# Minibinder variants against an extradiol dioxygenase domain protein

The target is the extradiol ring-cleavage dioxygenase class III enzyme subunit B domain-containing protein.

Target sequence: MDTFFISHGSPTRSPSTTRCRRATSSSHGCPPPPRAILVVSGHWETAAPAVNVVHGTNDTIYDFYGFPDQMYKLTYPAPGAPDVAKRAKQLLEDAGFGPVAEDRRRGLDHGAWVPLMLMYPEANVPVCQLSVQTDRDATYHYDLGKALAPLREDGGVLIVGSGSATHNLRRILRSFAPTSHEPAPRWAAEFDAWLKESLLGGRHDDVKRYQEKAPYAEVAHPRPDHFYPLHVALGAAGEGCEAELVHHGWSNATLSYASYRFATKN

Starting binder sequence: MREFMYLFAELADIMLKLDPDGKFEINVEYVLEMYADGKTAMEIYDRVDSSFKRFSRQVPLTDENYQKMLDIVNQMKEVAENE

Folding the sequences together gives this model.
């Protein structure tokens, strides 16, 4: 089973106003749905790995302040995937990433439910999430993903990294970010192009070492929380995977919505 | 609109630093989307005011920080009303 990195926007982007729901080639192609989905979201950060182990329906987390009332009525009531979450925990602990915490109550943040509302609108595939560790590095998350590979190989689990290919909101704010018709600034365009070339070229070591190898790495990701989900998805696909850009777009000329499929050989 | 968005940037710098759960990042993205979509300053102000009020109820704030943010929100209102 392939893995995906999905760049997502604000939860306020309706289906009529965003192309993000068409970012994956797996939607509506009529393949059988996965047995479960494991989402690594940049919006769940913990000091050590954690998985949510929900036995019923996942709660919907509204991780924003003072949005329109209709936004708080959106739900994505997918069942939890407690067996998948516990298998993920065991795989990570066997690989030396333990202890892995179980959270029996945490629902889905918008990094999970925004893309999943587009990909699996019926909310009938079981879902669990795995946290990121922003105090660690890209290689750590790549290796964390490698440890999870059995879930996609023989478990029928779709692994989705959810974040953003570039993410610097404070830079946008201070530059009075360009209107929708202006070109992306050099720092965003160059990092985005480098990432695409590196992924499509299979240069996984360069992607793990992006802080050394990429132009403008510190500007593109002053915090790595939205980028490390890519490293997990890439590591879970394995070194022999073929990367495909499945969607690209810009928000505020600087937030790259580049999304990737990592096609697996096994 | 330039002065208005400058005031929002000042407000957001404060709120992003004080936000323990990182939830305000999404509010910033929403405001930037409204700006890019050509919403009026008054439309954006209404969203910012709602976000500020909810933030102030959920995030522990010193009186100094609350008043600094409130002053900026009030300035944003005045600028929006004069557009």
């Amino acid at each position: 089973m392939d893995t995906f990195f999905i760049s997502h926007g604000s939860p306020t982007r309706s289906p009529s106003t965003t192309r993000c729901r068409r970012a994956t080639s797996s939607s509506h192609g009529c393949p059988p749905p996965p047995r479960a989905i494991l989402v690594v979201s940049g919006h769940w950060e913990t000091a050590a790995p954690a998985v949510n182990v929900v036995h019923g329906t996942n709660d919907t987390i509204y991780d924003f302040y003072g949005f329109p009332d209709q936004m708080y009525k959106l739900t994505y009531p997918a069942p939890g995937a407690p067996d998948v979450a516990k298998r993920a925990k065991q795989l990570l602990e066997d690989a030396g990433f333990g202890p892995v915490a179980e959270d029996r109550r945490r629902g889905l943040d918008h990094g999970a439910w925004v893309p999943l509302m587009l990909m699996y609108p019926e909310a009938n595939v079981p879902v669990c999430q795995l946290s990121v560790q922003t105090d660690r590095d890209a290689t750590y998350h790549y290796d964390l993903g490698k440890a999870l590979a059995p879930l996609r190989e023989d478990g029928g689990v779709l692994i989705v990294g959810s974040g953003s290919a570039t993410h610097n909101l404070r830079r946008i704010l201070r530059s009075f970010a360009p209107t929708s018709h202006e070109p992306a600034p050099r720092w965003a365009a160059e990092f985005d192009a480098w990432l695409k070339e590196s992924l499509l070229g299979g240069r996984h070591d360069d992607v793990k070492r992006y802080q050394e190898k990429a132009p403008y790495a510190e500007v593109a990701h002053p915090r790595p929380d939205h980028f490390y989900p890519l490293h997990v998805a890439l590591g879970a696909a394995g070194e022999g995977c073929e990367a495909e850009l499945v969607h690209h777009g810009w928000s505020n000329a600087t937030l790259s919505y580049a999304s990737y499929r990592f096609a697996t050989k096994n | 609109m330039r002065e208005f968005m400058y005031l929002f940037a000042e407000l957001a710098d404060i709120m992003l630093k004080l936000d323990p759960d990182g939830k305000f990042e999404i509010n910033v993205e929403y405001v930037l989307e409204m700006y890019a979509d050509g919403k009026t300053a008054m439309e954006i102000y209404d969203r910012v005011d709602s976000s500020f009020k909810r933030f102030s109820r959920q995030v522990p704030l010193t009186d100094e920080n609350y008043q600094k943010m409130l002053d900026i929100v009030n300035q944003m209102k005045e600028v929006a009303e004069n557009e």

All structures and binding outcomes described here are computed, and none is measured.

## I26A and R47F

The first mutant alters two positions in the starting binder. I26, in helix 2, touches target P11, H43, F64, F67 and H110. R47, in helix 3, hydrogen-bonds to the backbone of target G66 and lies against F67 and P68.

The modelled interaction gets much stronger, and this mutant becomes the parent. A26 reaches only target P11 and F64, while F47 rests against target F67. Alanine may relieve crowding, and phenylalanine may suit an aromatic neighbour better than arginine does, but neither change can be credited alone.

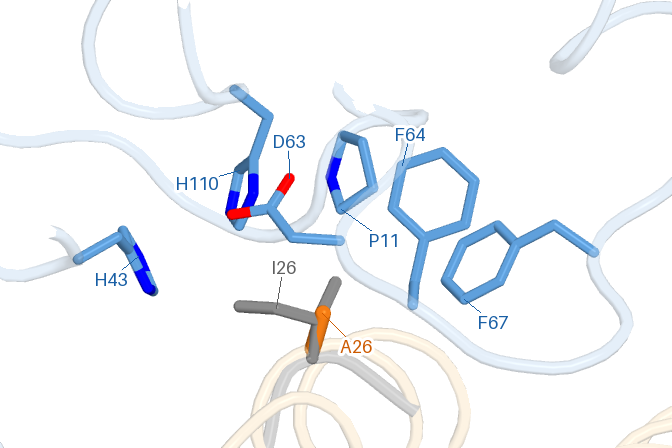
I26A beside target P11, H43, F64, F67 and H110, with the old side chain gray, the new one orange and target residues blue. Only one of the repeated predictions is pictured each time, with dashes for its possible hydrogen bonds; the text follows the consensus of the predictions, so the two can differ.

## Y6N and V59A

In the parent, Y6 of helix 1 leans on target F176, and loop residue V59 on target Y65.

The modelled interaction is about the same, so the parent stays. Neither new residue holds a steady contact with the target, which suggests that both original contacts are dispensable.

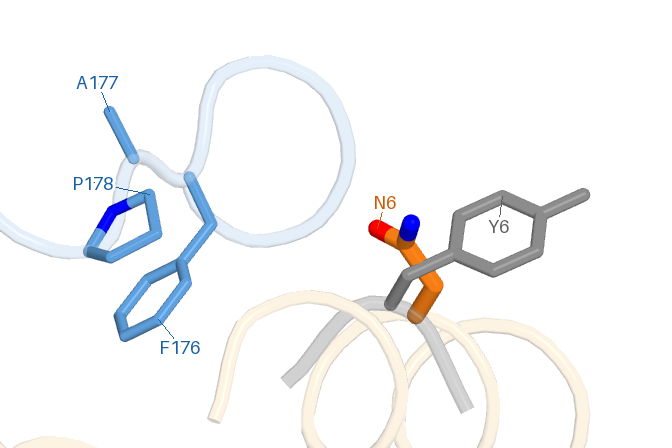
Y6N with target F176, A177 and P178.

## E25H and F47I

Binder E25, in helix 2, touches target L169 and sits near the like charge of target D225. Binder F47 meets target F67.

Together the changes leave the modelled interaction essentially level and are not kept. H25 still touches target L169, while I47 and binder Y30 now contact target P68. Removing the repulsion may matter little and isoleucine may be an adequate substitute, or the two effects may cancel.

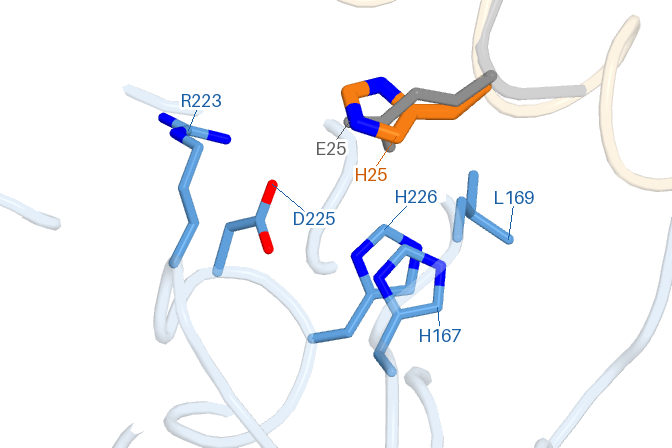
E25H with target H167, L169, R223, D225 and H226.

## R2K

At the start of helix 1, binder R2 donates a hydrogen bond to the backbone of target A177.

Lysine makes no appreciable difference to the modelled interaction, and arginine stays. K2 loses the bond and only grazes target F176, so that bond probably contributes little.

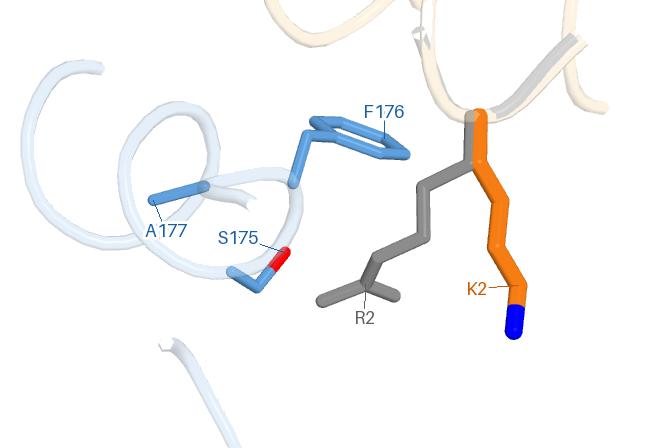
R2K with target S175, F176 and A177.

## E33P

Binder E33, in helix 2, hydrogen-bonds to both the backbone and side chain of target S10 and lies along target R13.

The modelled interaction gets weaker, and the change is dropped. P33 merely brushes target S251 and N252, and binder E29 also loses contact with target S10. Proline cannot replace the carboxylate's hydrogen bonds and tends to distort helices; either could explain the loss.

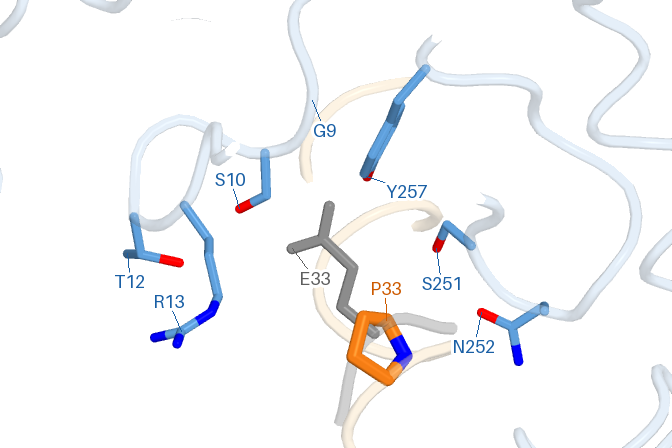
E33P with target S10, R13, S251 and N252.

## Y6M and D19Y

This mutant replaces binder Y6, which touches target F176, and the binder's loop residue D19, which hydrogen-bonds to target Y65.

The result is a weaker modelled interaction, so the parent stands. M6 touches target A177, Y19 finds no lasting partner, and binder K23 loses its contacts with target D63, F64 and Y65. Since an earlier mutant tolerates losing Y6, D19Y is the likelier cause, although it is not tested alone.

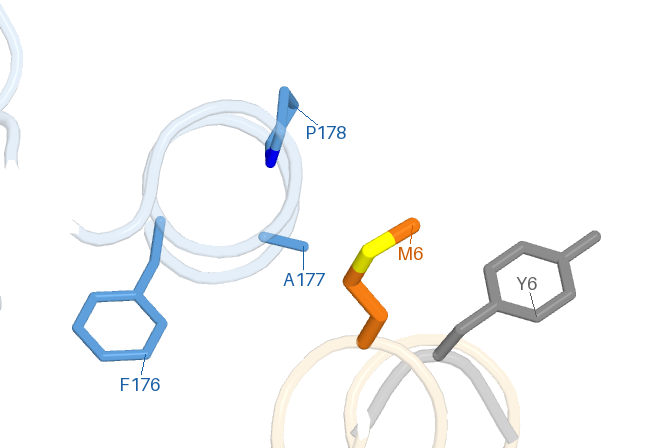
Y6M with target F176, A177 and P178.

## Y6R and Y30R

Two binder tyrosines become arginine: Y6, next to target F176, and Y30 in helix 2, which lies against target T12 and F67.

The modelled interaction holds about steady, and neither change is carried forward. R6 has no stable contact. R30 keeps both neighbours and adds a hydrogen bond to target T12, but brings its positive charge near target R13, which may offset the bond.

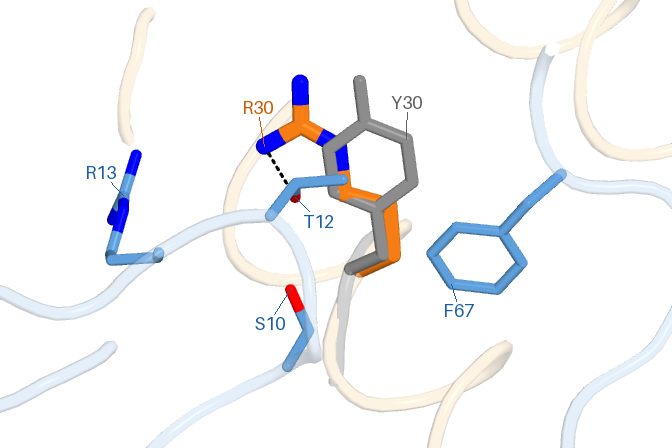
Y30R with target S10, T12, R13 and F67.

## L32Y

Binder L32, in helix 2, sits against target I172 and N252, and its backbone hydrogen-bonds to the latter.

With tyrosine, the modelled interaction is much as before, so leucine remains. Y32 touches target I172, L173 and N252 without the backbone bond. Nearby, binder A12 gains contact with target L173 as binder F8 loses it, among other shifts. The larger ring seems to redistribute the packing without improving it.

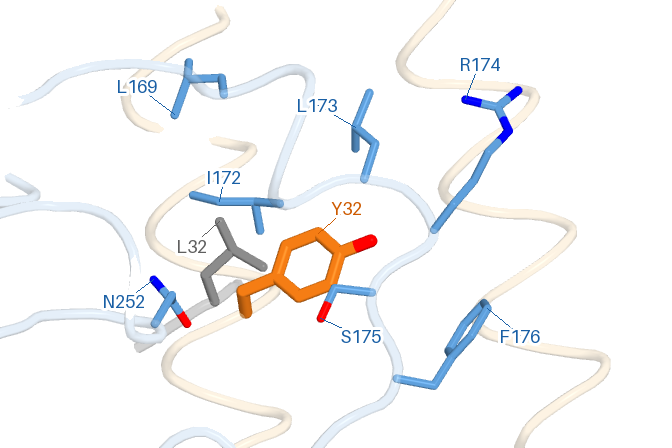
L32Y with target L169, I172, L173, F176 and N252.

## D13E

In helix 1, binder D13 forms a salt bridge with target R170.

Lengthening the acid has no clear effect on the modelled interaction, and the parent is retained. E13 pairs with both target R170 and R174. The added bridge may be worth little because water competes for such charges.

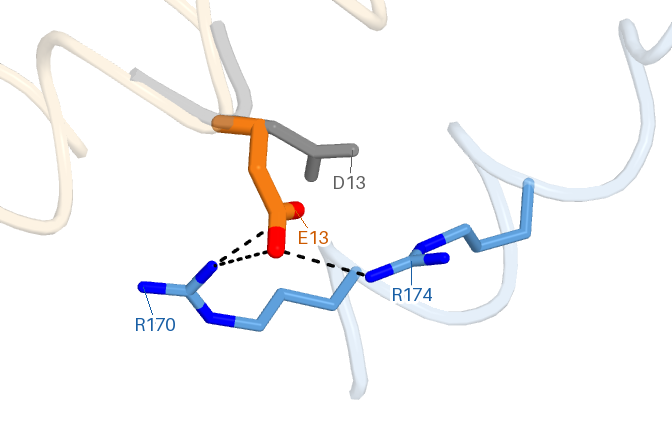
D13E with target R170 and R174.

## Y30S

This change removes the ring of binder Y30, which contacts target T12 and F67.

The modelled interaction stays roughly where it is, and serine is not adopted. S30 touches only target F67, suggesting that neither the ring nor its contact with target T12 is essential.

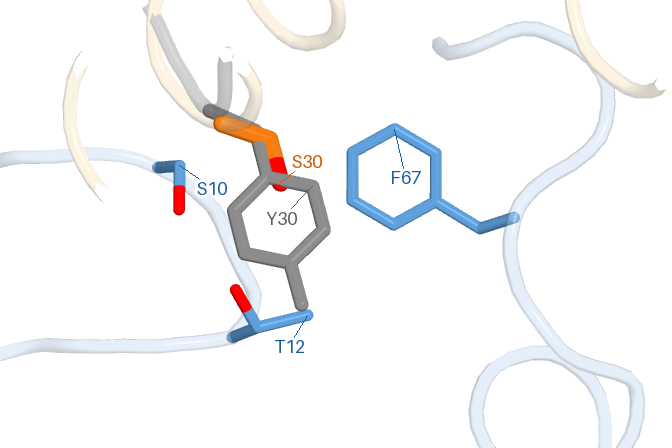
Y30S with target S10, T12 and F67.

## Y30Q and F55W

Binder Y30, beside target T12 and F67, changes together with binder F55, a helix 3 residue resting on target Y65.

The pair weakens the modelled interaction and is discarded. Q30 adds hydrogen bonds to target S10 and T12. W55 still touches target Y65, but binder D19 loses its hydrogen bond to that tyrosine, and binder F24 and N27 no longer press against it. Position 30 tolerates other replacements, so the bulky tryptophan is the more plausible cause, though this mutant cannot separate the two.

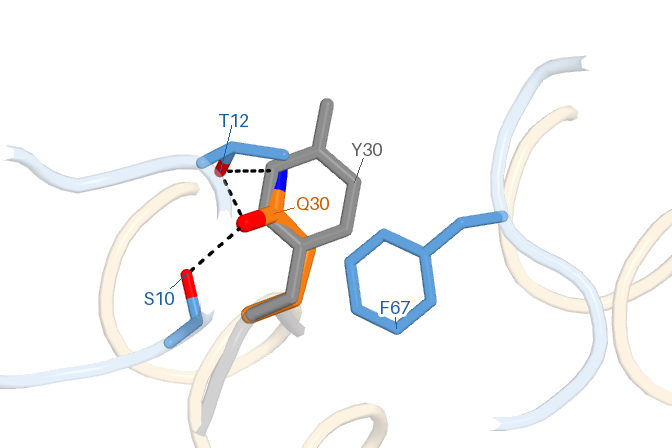
Y30Q with target S10, T12 and F67.

## F47Y

Here a hydroxyl is added to binder F47, whose ring lies against target F67.

The modelled interaction gets much weaker, and phenylalanine stays. Y47 leaves target F67 for P68 and hydrogen-bonds to the backbone of target G66. Binder S50 loses its own bond to that backbone, and binder A26 loses contact with target P11. Isoleucine also shifts to P68 without an evident penalty, so the likelier problem is the hydroxyl competing for G66 and altering how the binder sits.

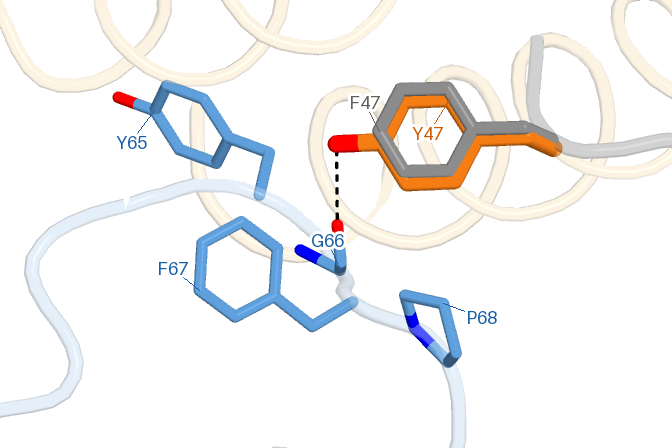
F47Y with target Y65, G66, F67 and P68.

## G22K

Binder G22 lies in the loop before helix 2 and has no consistent contact with the target.

Lysine makes the modelled interaction stronger, giving a new parent. K22 forms a salt bridge with target E45 and touches target R223 despite their like charges. The gain plausibly comes from reaching surface that glycine cannot.

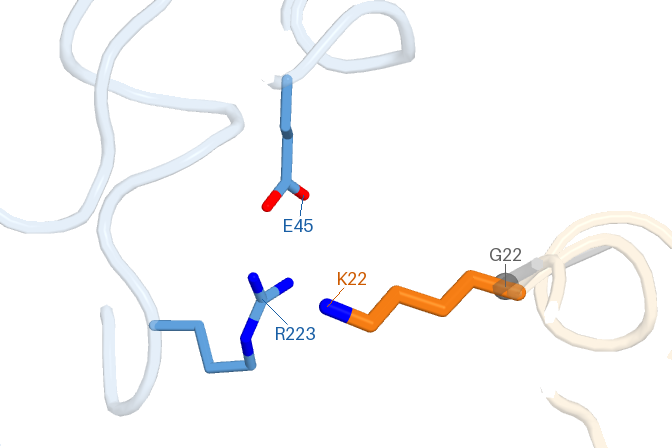
G22K with target E45 and R223.

## R54S

In helix 3, binder R54 lies across target Y65 and G66.

A stronger modelled interaction follows, and the change is kept. S54 still touches target Y65 and adds a hydrogen bond to the backbone of target G66. A short polar side chain probably fits this loop more comfortably than a long, flexible arginine.

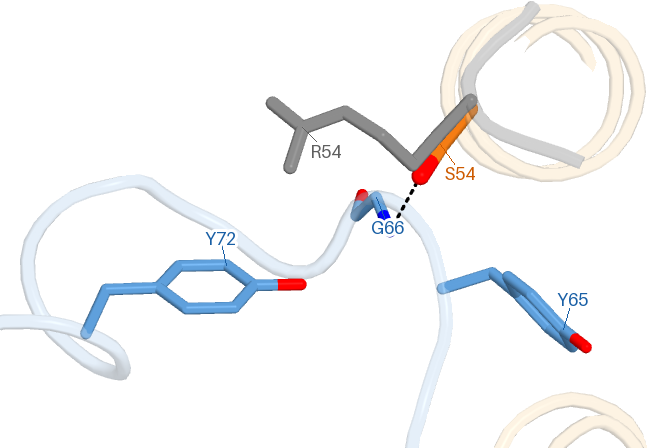
R54S with target Y65, G66 and Y72.

## G22K, I26A, R47F and R54S combined

The best design carries these four changes, and its modelled interaction is much stronger than that of the starting binder. Its interface is predicted with confidence. In this model binder K22 still touches target R223 but lacks the bridge to target E45, leaving the reason for that gain uncertain.

Final binder sequence: MREFMYLFAELADIMLKLDPDKKFEANVEYVLEMYADGKTAMEIYDFVDSSFKSFSRQVPLTDENYQKMLDIVNQMKEVAENE

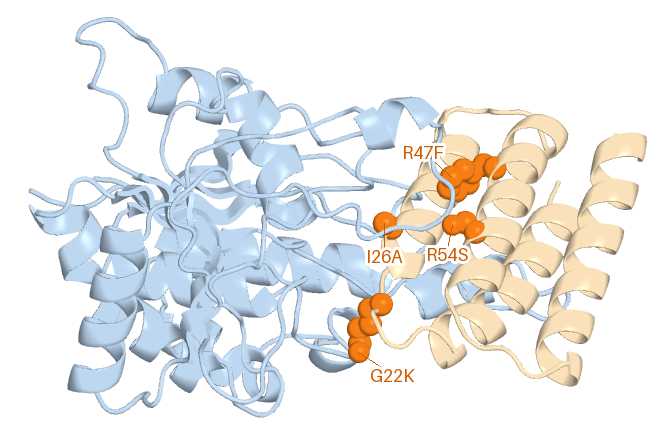
The final complex, with the target pale blue, the binder pale orange and side chains that differ from the start shown as orange spheres.

## What the predictions favor

The predictions favor a close fit around the target loop containing Y65, G66 and F67. Binder D19, K23, F24, N27 and F55 surround target Y65, serines at binder positions 50 and 54 bond to the G66 backbone, and a nonpolar F47 meets target F67. That phenylalanine is favored in combination with a small alanine at 26. Elsewhere, the models prefer lysine at binder position 22 and retain E33 for its bonds to target S10. Hydrophobic binder residues, including M5, F8, V28 and L32, cover the target helix bearing L169, I172, L173 and F176, though of these four only L32 is varied.

Binder positions 2, 6, 13, 25, 30, 32 and 59 each accept a substitution with little predicted effect, and an extra polar contact does not guarantee a gain. The changes to avoid are tyrosine at 47, proline at 33 and, less certainly, bulkier residues at 19 or 55 that may disturb the fit around target Y65.